# Nanobody edits against a bacterial AmmeMemoRadiSam system protein A

Target, AmmeMemoRadiSam system protein A (possibly a single domain): MKTFSVSEATGRQLIALARETVTALVKGLPPPEPGSDNPELELAAGAFVTLKRKGRLRGCIGNFEATVPIGRMVRDMAEAAAFEDPRFPQVSEPELAGLHFEISILSPRFPITPDEVVVGTHGLYITRGVRRGVLLPQVPLEWGWDRLTYLDELCLKAGLPEGSWQLADTKLEAFTAQVIEE

Starting nanobody, numbered sequentially along the chain: QVQLVESGGGLVQAGGSLRLSCTASGRTLFIDAIAWFRQAPGKERDRVSAITIKEGRTWYHDSVKGRFTISRDNAKNTVYLQMNSLKPEDTAVYYCAAYEMIGGGLRLRPAYWGQGTQVTVSS

This is the structural model for those sequences.
């Protein structure tokens, strides 16, 4: 099983970047640029940024597609989580001191067989023709799904019949998530 | 897959009211919020209002606060936008859109969109 991770130092840098981004934008200032001297920040990866306040979800936005460097991804997702999450009001200046930041960094996808899937470890991506579905690693834990249920629910999310993960023309990929907490 | 169908658009005089409906069908297990967007001619699509499916929490763009009310009927998989005190500036195609939950978080952009319903507010 292959994992993808940034160093602890880069993790701290990403948390600081997320916090500085939200802080600057709340005050009407331009967000910071990611550091240019850290090569880990230049690796492309998907990410989710989670804001919590008083132990509760306050915003969580992410992008699965690894289309930009992780530093830029985290900055952009921090802005989105604070100001674009439709479930919550925009973050205000009095809230800043009480915010807790969490970042999930998504590994590149890799091929996996159904027997290799580990609930709680693997996020899954399924493709058949034009149909696609994705679930993050924590989802089966949150719902109490075993491996076979997880695979069937992934198919259903993609608009495919249950059991489609068994078909030869179905592509199943996995990824992992590194969780960085403040 | 989720399908969204809007209805309720039309022509109305300034000061009038319309109620839009958005009915969701298909696999809605992972839809956590539904929003209304609007696109006026020559402008970008802007989010007007949103509602969370489970908790009923609402959000409104400042330009519509106090005039528009979003609500839900989960038994019918339907979200409504009651538009009161309509102004010519509210003229737009209104789109229903659904945010997909992935592991407790939402994707940045709505995953599913309806085809839109025209609202025209005459002077």
């Amino acid at each position: 099983m292959k994992t993808f991770s940034v160093s602890e130092a880069t993790g701290r840098q990403l948390i600081a970047l997320a916090r500085e981004t939200v802080t600057a934008l709340v005050k009407g200032l331009p967000p910071p640029e990611p550091g240019s001297d850290n090569p880990e920040l230049e690796l492309a990866a998907g990410a989710f940024v989670t804001l919590k306040r008083k132990g509760r979800l306050r915003g969580c936005i992410g992008n699965f597609e690894a289309t930009v460097p992780i530093g830029r991804m985290v900055r952009d997702m921090a802005e989105a989580a604070a100001f674009e999450d439709p479930r919550f009001p925009q973050v205000s200046e009095p809230e800043l001191a009480g915010l807790h930041f969490e970042i999930s960094i998504l590994s590149p996808r890799f091929p996996i067989t159904p027997d290799e899937v580990v609930v709680g470890t693997h996020g899954l991506y399924i493709t058949r023709g034009v149909r696609r579905g994705v679930l993050l690693p924590q989802v089966p834990l949150e719902w109490g799904w075993d491996r076979l249920t997880y695979l069937d629910e992934l198919c259903l999310k993609a608009g495919l019949p249950e059991g489609s993960w068994q078909l030869a023309d179905t592509k199943l990929e996995a990824f992992t998530a590194q969780v960085i907490e403040e | 897959q989720v399908q969204l169908v809007e209805s309720g658009g039309g022509l109305v005089q300034a000061g009038g009211s319309l109620r839009l409906s958005c009915t969701a069908s298909g696999r809605t297990l992972f839809i956590d919020a539904i929003a209304w967007f609007r696109q006026a001619p020559g402008k970008e699509r802007d989010r007007v209002s949103a509602i969370t499916i489970k908790e009923g929490r609402t959000w409104y763009h400042d330009s519509v606060k106090g005039r528009f009310t979003i609500s839900r009927d989960n038994a019918k998989n339907t979200v409504y936008l009651q538009m009161n005190s309509l102004k010519p500036e509210d003229t737009a195609v209104y789109y229903c859109a659904a945010y997909e939950m992935i592991g407790g978080g939402l994707r940045l952009r709505p995953a599913y969109w309806g085809q839109g319903t025209q609202v025209t507010v005459s002077s």

All structures and all effects on binding were computed rather than measured.

## Phe30→Lys

Predicted binding by the Phe30→Lys variant trailed that of the starting design, the initial reference. In CDR1, Phe30 had rested against the target's Leu135 and Lys157. The variant could not be placed reliably, but lysine plausibly suited neither a greasy neighbor nor a positive one.

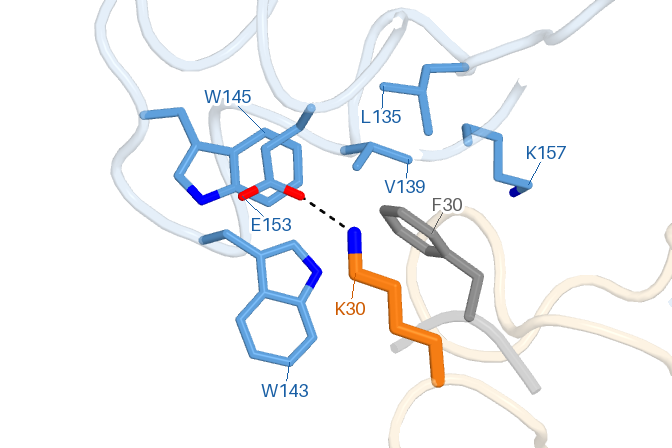
Phe30→Lys near target Leu135 and Lys157, with the old side chain gray, the new one orange and target residues blue. Each close-up shows one of several predicted models, with close polar atoms joined by dashes; only those that persist from model to model count as bonds in the text.

## Leu29→Trp

With Leu29→Trp, the binder was predicted to rank below the reference. Leu29, also in CDR1, had lain against the target's Trp143. No dependable pose emerged for the variant, so crowding by the large indole was only a possible explanation.

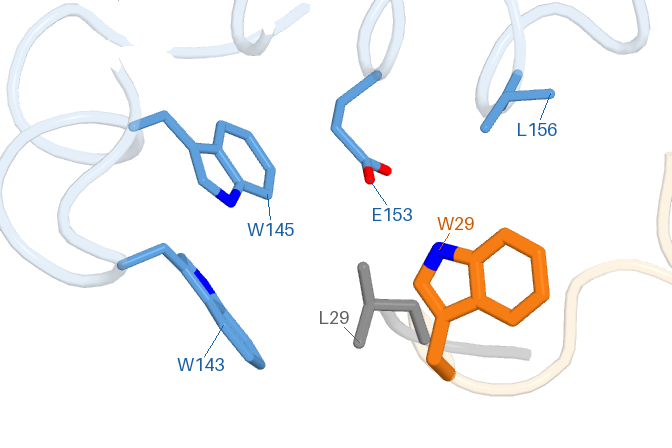
Leu29→Trp overlaid on the earlier pose, near target Trp143 and Trp145.

## Phe30→Thr

With Phe30→Thr in place, computed binding fell. The binding geometry was again uncertain. Short, polar threonine probably could not replace the ring's cover over target Leu135 and Lys157.

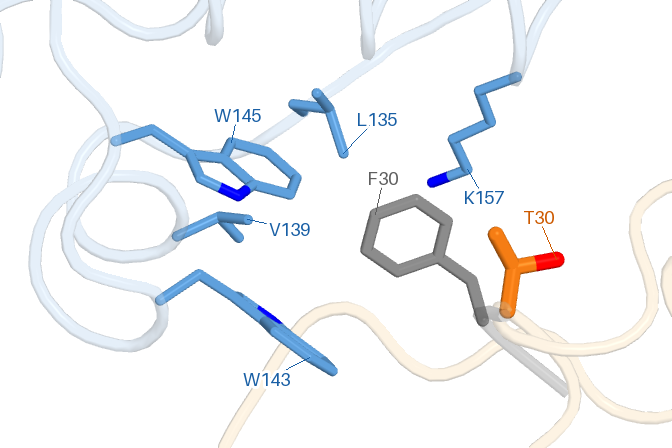
Phe30→Thr overlaid on the earlier pose, near target Leu135 and Lys157.

## Tyr99→Gly + Leu106→Ser

Tyr99→Gly + Leu106→Ser weakened predicted affinity. Both original CDR3 side chains had touched target Pro86, and Leu106 had also met Arg87 and formed backbone hydrogen bonds with Cys60 and Gly62. Both edits removed nonpolar surface, but the pose was unresolved and neither could be singled out.

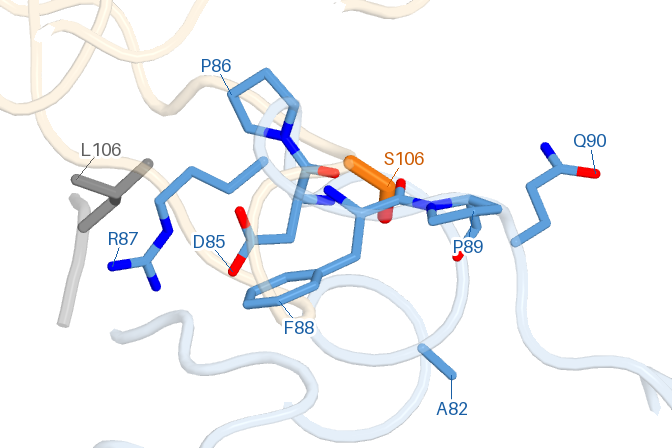
Leu106→Ser overlaid on the earlier pose, near target Pro86 and Arg87.

## Leu108→Arg

In this binder, Leu108→Arg boosted predicted binding. The CDR3 arginine kept leucine's contacts with target Ile61 and Met77 and its backbone hydrogen bond to Gly62, while adding contact with Ala80 and a salt bridge to Glu84. Its long stem apparently served as leucine had, with its charged tip reaching an acidic partner. This design became the reference.

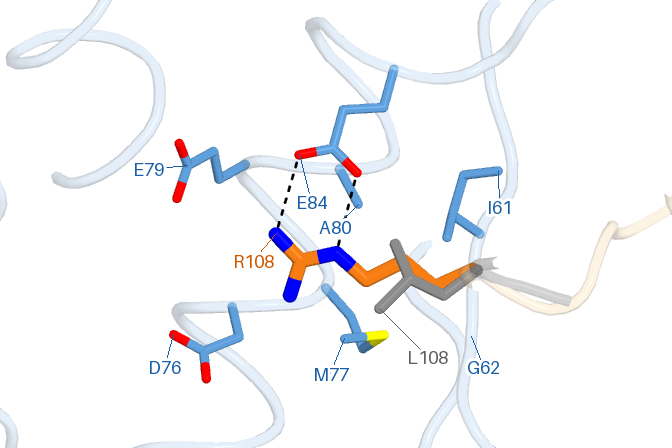
Leu108→Arg among target Ile61, Met77, Ala80 and Glu84.

## Ala33→Val + Arg57→Ser

Modelled binding by the Ala33→Val + Arg57→Ser variant far surpassed that of the reference. In CDR1, valine extended alanine's contact with target Pro86 to Arg87. In CDR2, serine gave up arginine's packing against target Arg87 and the hydrogen bond to its backbone.

The binder also lost salt bridges from Asp32 to target Arg87 and from Glu100 to target Lys157, along with Arg108's backbone bond to Gly62. Snugger packing or relief of repulsion between arginines may have outweighed these losses, though the edits were not tested separately. Both were carried into the new reference.

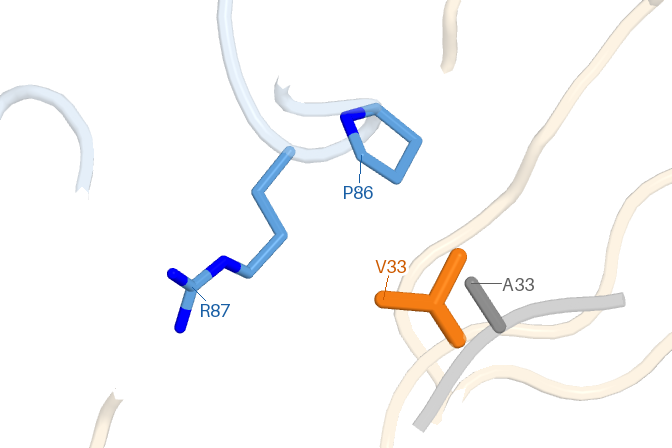
Ala33→Val beside target Pro86 and Arg87.

## Arg27→Val + Tyr99→Phe

With Arg27→Val + Tyr99→Phe, the binder was predicted to rank far below the reference. In CDR1, Arg27 had formed a salt bridge with target Glu153 and leaned on Leu156, whereas valine only grazed Arg131. Phe99 still met target Pro86, but the binder's Phe30 moved from Leu135 to Arg132. The missing salt bridge was a plausible cause, although loss of the tyrosine hydroxyl could also have mattered.

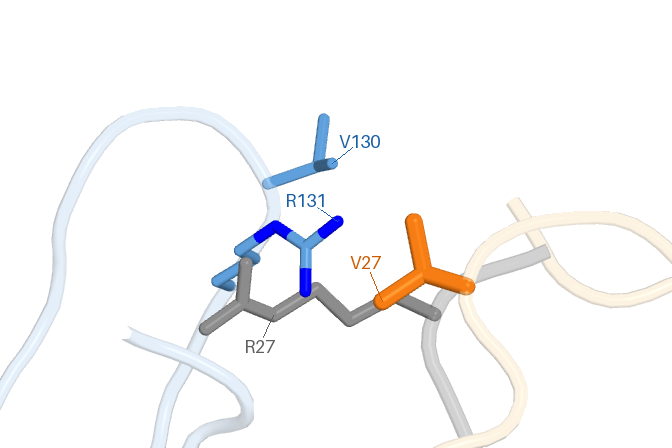
Arg27→Val near target Val130 and Arg131, with the old binder overlaid on the new pose.

## Arg107→Tyr

With Arg107→Tyr in place, predicted binding dropped. The CDR3 tyrosine kept arginine's contact with target Phe64 and added Asn63, but the binder's Ile102 lost its hold on Phe64. The new ring may have displaced a useful neighbor, though the contacts did not settle the cause.

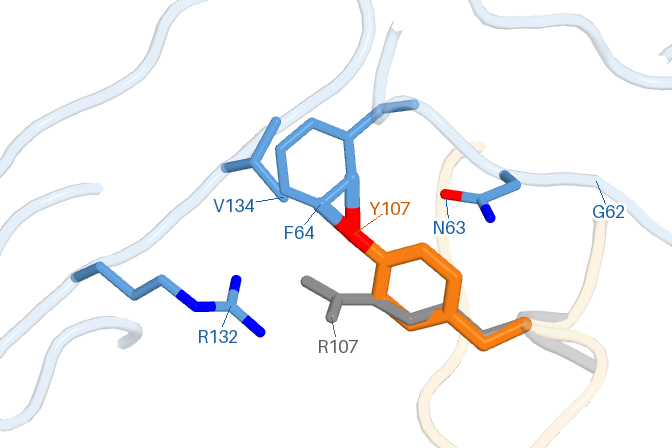
Arg107→Tyr beside target Asn63 and Phe64.

## Phe30→Trp + Arg107→Phe

Phe30→Trp + Arg107→Phe left predicted affinity about the same. Trp30 added target Trp143 to phenylalanine's contacts with Leu135, Trp145 and Lys157, and Phe107 reached Phe48 and Val134 as well as Phe64. The binder's Ile102 traded Phe64 for Val134, and its Arg108 regained the backbone bond to Gly62. The edits may have been neutral or offset each other, and neither was kept.

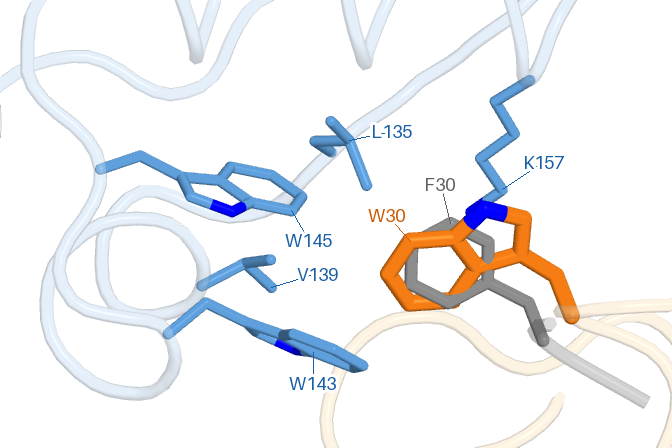
Phe30→Trp among target Leu135, Trp143, Trp145 and Lys157.

## Leu106→Arg

In this binder, Leu106→Arg sharply reduced computed binding. Arginine lost leucine's contact with target Pro86 and the backbone bond to Cys60, and it brought a positive charge close to target Arg87. The binder's Ile102 and Arg107 also left Phe64. Repulsion and poorer fit probably disturbed much of CDR3.

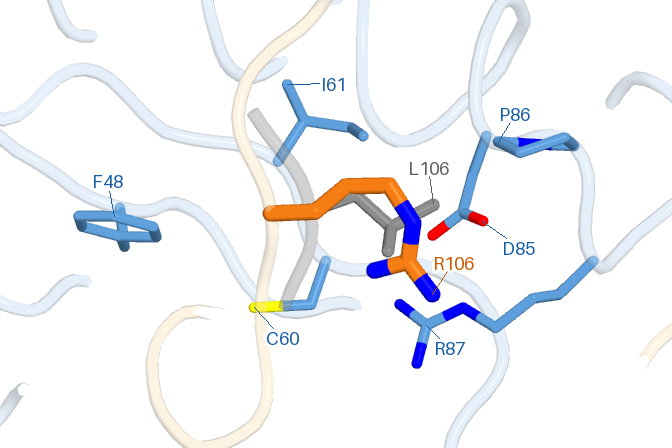
Leu106→Arg near target Cys60, Ile61, Pro86 and Arg87.

## Ile102→Tyr

Predicted binding by the Ile102→Tyr variant exceeded that of the reference. Tyrosine retained isoleucine's contacts with target Phe48, Phe64 and Leu136 and added Val134. Its broad ring seemed to fill this hydrophobic patch more completely, and the design became the reference.

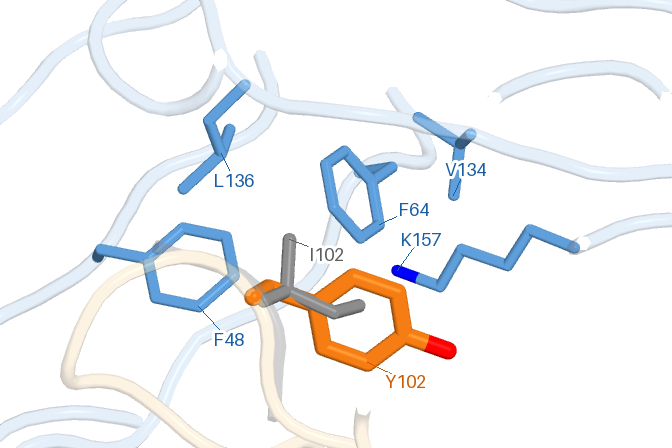
Ile102→Tyr among target Phe48, Phe64, Val134 and Leu136.

## Leu29→Lys + Ala50→Lys

With Leu29→Lys + Ala50→Lys, the binder was expected to rank below the reference. Lys29 stayed against target Trp143 and gained a salt bridge to Glu153. In CDR2, Lys50 packed against target Pro86 and hydrogen-bonded to its backbone, where alanine had scarcely reached.

However, the binder's framework residue Arg47 lost its contacts with Glu84 and Pro86, and its Leu106 left Ile61. The new polar bonds may not have repaid these losses and the cost of shielding charges from water.

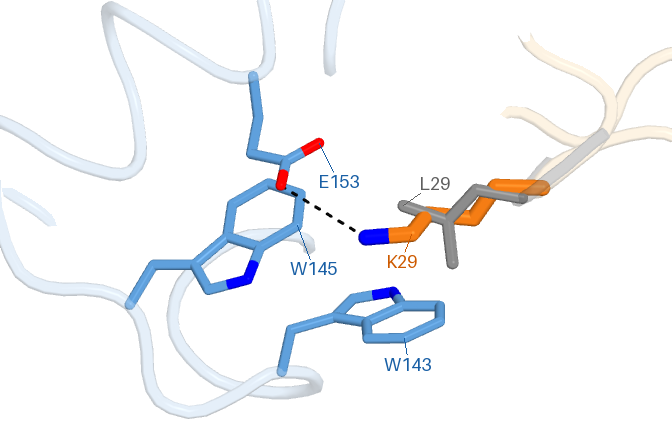
Leu29→Lys near target Trp143 and Glu153.

## Leu106→Arg + Arg107→Ser

With Leu106→Arg + Arg107→Ser in place, modelled binding fell steeply. This time Arg106 kept its backbone bonds and formed a salt bridge with target Asp85, but it lost Ile61 and Pro86 and still sat near Arg87. Ser107 gave up target Phe64, and the binder's Tyr102 left Phe48. Arg106 had already fared badly alone, so serine's share was unclear.

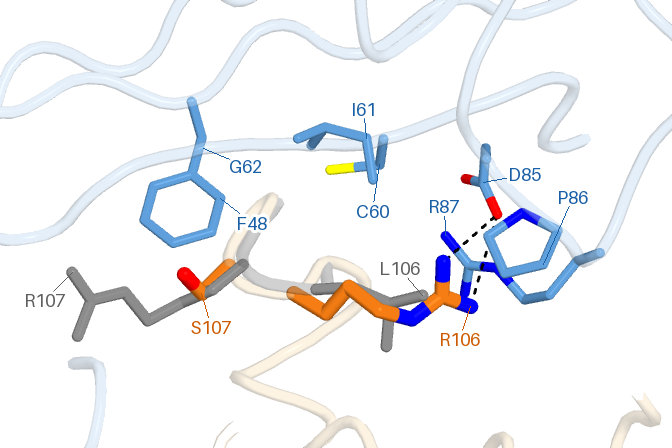
Leu106→Arg + Arg107→Ser near target Ile61, Gly62, Asp85 and Arg87.

## Tyr99→Ile

Tyr99→Ile greatly weakened predicted affinity. Tyrosine had rested on target Pro86, whereas isoleucine found no lasting partner. The binder's Arg47 also left Pro86 and its Val33 left Arg87, and new contacts, including a salt bridge from Glu100 to target Lys157, did not compensate. Aromatic rings stack well on proline, and the shorter, branched chain probably could not supply that support.

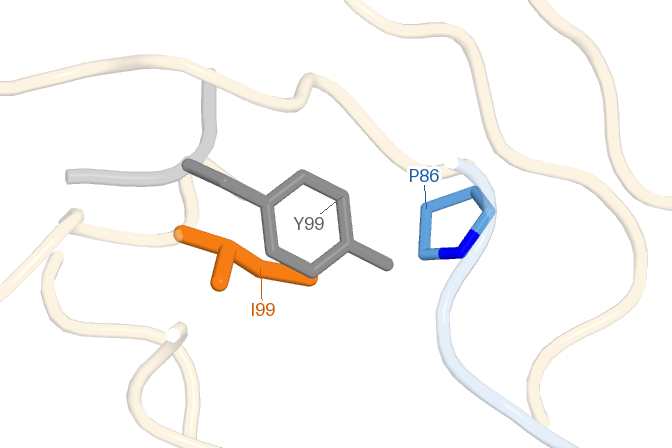
Tyr99→Ile beside target Pro86.

## Arg27→Lys + Ser57→Trp

In this binder, Arg27→Lys + Ser57→Trp reduced predicted binding. Lys27 preserved the salt bridge to target Glu153 and the contact with Leu156, and Trp57 reached Phe88 where serine had made no stable contact. The binder's Asp32 regained its salt bridge to Arg87, while its Leu106 lost Ile61. These contacts did not clearly explain the decline.

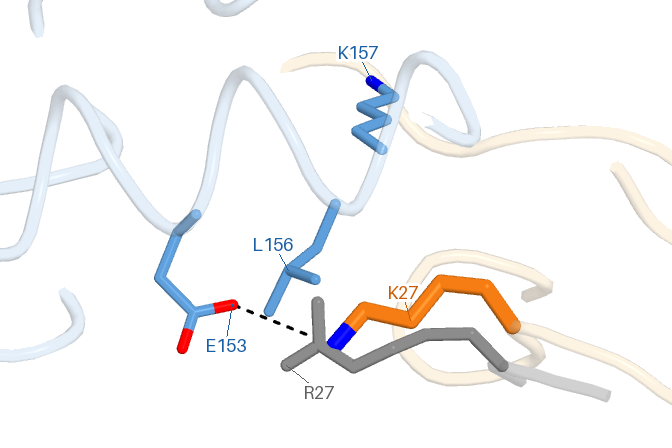
Arg27→Lys near target Glu153 and Leu156.

## Val33→Glu

Computed binding by the Val33→Glu variant fell far short of that of the reference, and its pose could not be established. Valine had fitted against target Pro86 and Arg87. Although glutamate might seem a natural partner for arginine, this spot probably needed a compact, nonpolar side chain.

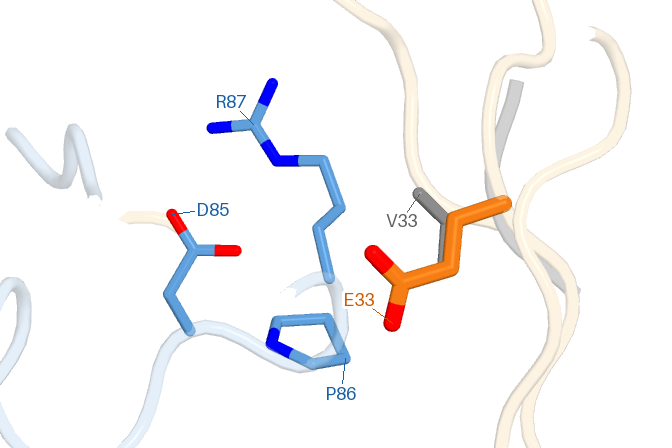
Val33→Glu overlaid on the earlier pose, near target Asp85, Pro86 and Arg87.

## Leu29→Phe

With Leu29→Phe, the binder was predicted to rank alongside the reference. Phenylalanine kept the contact with target Trp143 and added Trp145. The site appeared to accept a ring smaller than tryptophan's without rewarding it, and leucine stayed.

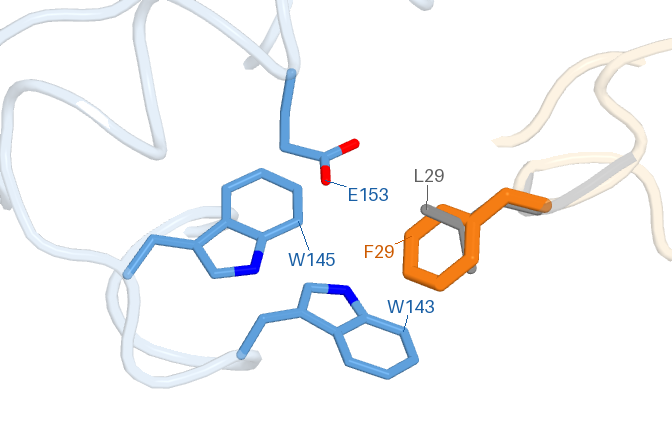
Leu29→Phe beside target Trp143 and Trp145.

## Tyr102→Leu + Arg107→Ser

With Tyr102→Leu + Arg107→Ser in place, predicted binding declined sharply. Leu102 held only target Phe48, giving up Phe64, Val134 and Leu136, while Ser107 left Phe64 and merely brushed Ile61 and Gly62. The binder's Glu100 and Leu106 also lost contacts. Together the smaller side chains probably left the hydrophobic patch poorly covered.

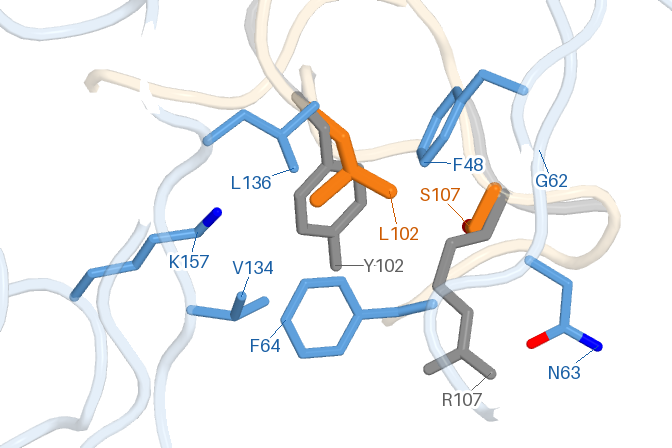
Tyr102→Leu + Arg107→Ser near target Phe48, Phe64, Val134 and Leu136.

## The final design

The best design carried Ala33→Val + Arg57→Ser + Ile102→Tyr + Leu108→Arg. Its predicted binding was far better than that of the starting nanobody, and its interface was modelled with confidence.

Final sequence: QVQLVESGGGLVQAGGSLRLSCTASGRTLFIDVIAWFRQAPGKERDRVSAITIKEGSTWYHDSVKGRFTISRDNAKNTVYLQMNSLKPEDTAVYYCAAYEMYGGGLRRRPAYWGQGTQVTVSS

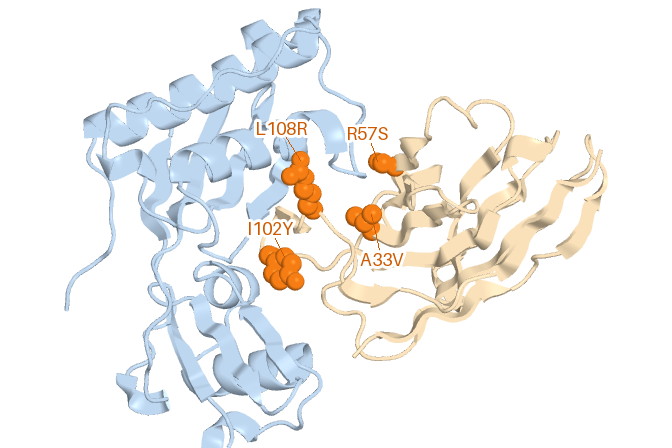
The final complex, with the target pale blue, the binder pale orange and the changed side chains as orange spheres.

## What the target wants from a binder

In CDR3, the predictions favored tyrosine at 102 against the target's Phe48, Phe64, Val134 and Leu136, and arginine at 108, with its stem along Ile61 and its tip at Glu84. They also favored keeping Arg107 against target Phe64 and Leu106 with its backbone paired to Cys60 and Gly62.

Around target Pro86 and Arg87, they favored close packing by the binder's Tyr99, Leu106 and Val33, the last adopted together with a small serine at 57. In CDR1, they favored an aromatic ring at 30 over target Leu135 and Lys157, leucine or phenylalanine at 29 against Trp143, and, less certainly, Arg27 opposite Glu153.

The predictions argued most strongly against arginine at 106, glutamate at 33, isoleucine at 99 and shrinking 102 and 107 together. They also disfavored lysine or threonine at 30, tryptophan at 29 and tyrosine at 107. Added contacts tended to help predicted binding when the surrounding packing survived, and a new salt bridge alone was no guarantee.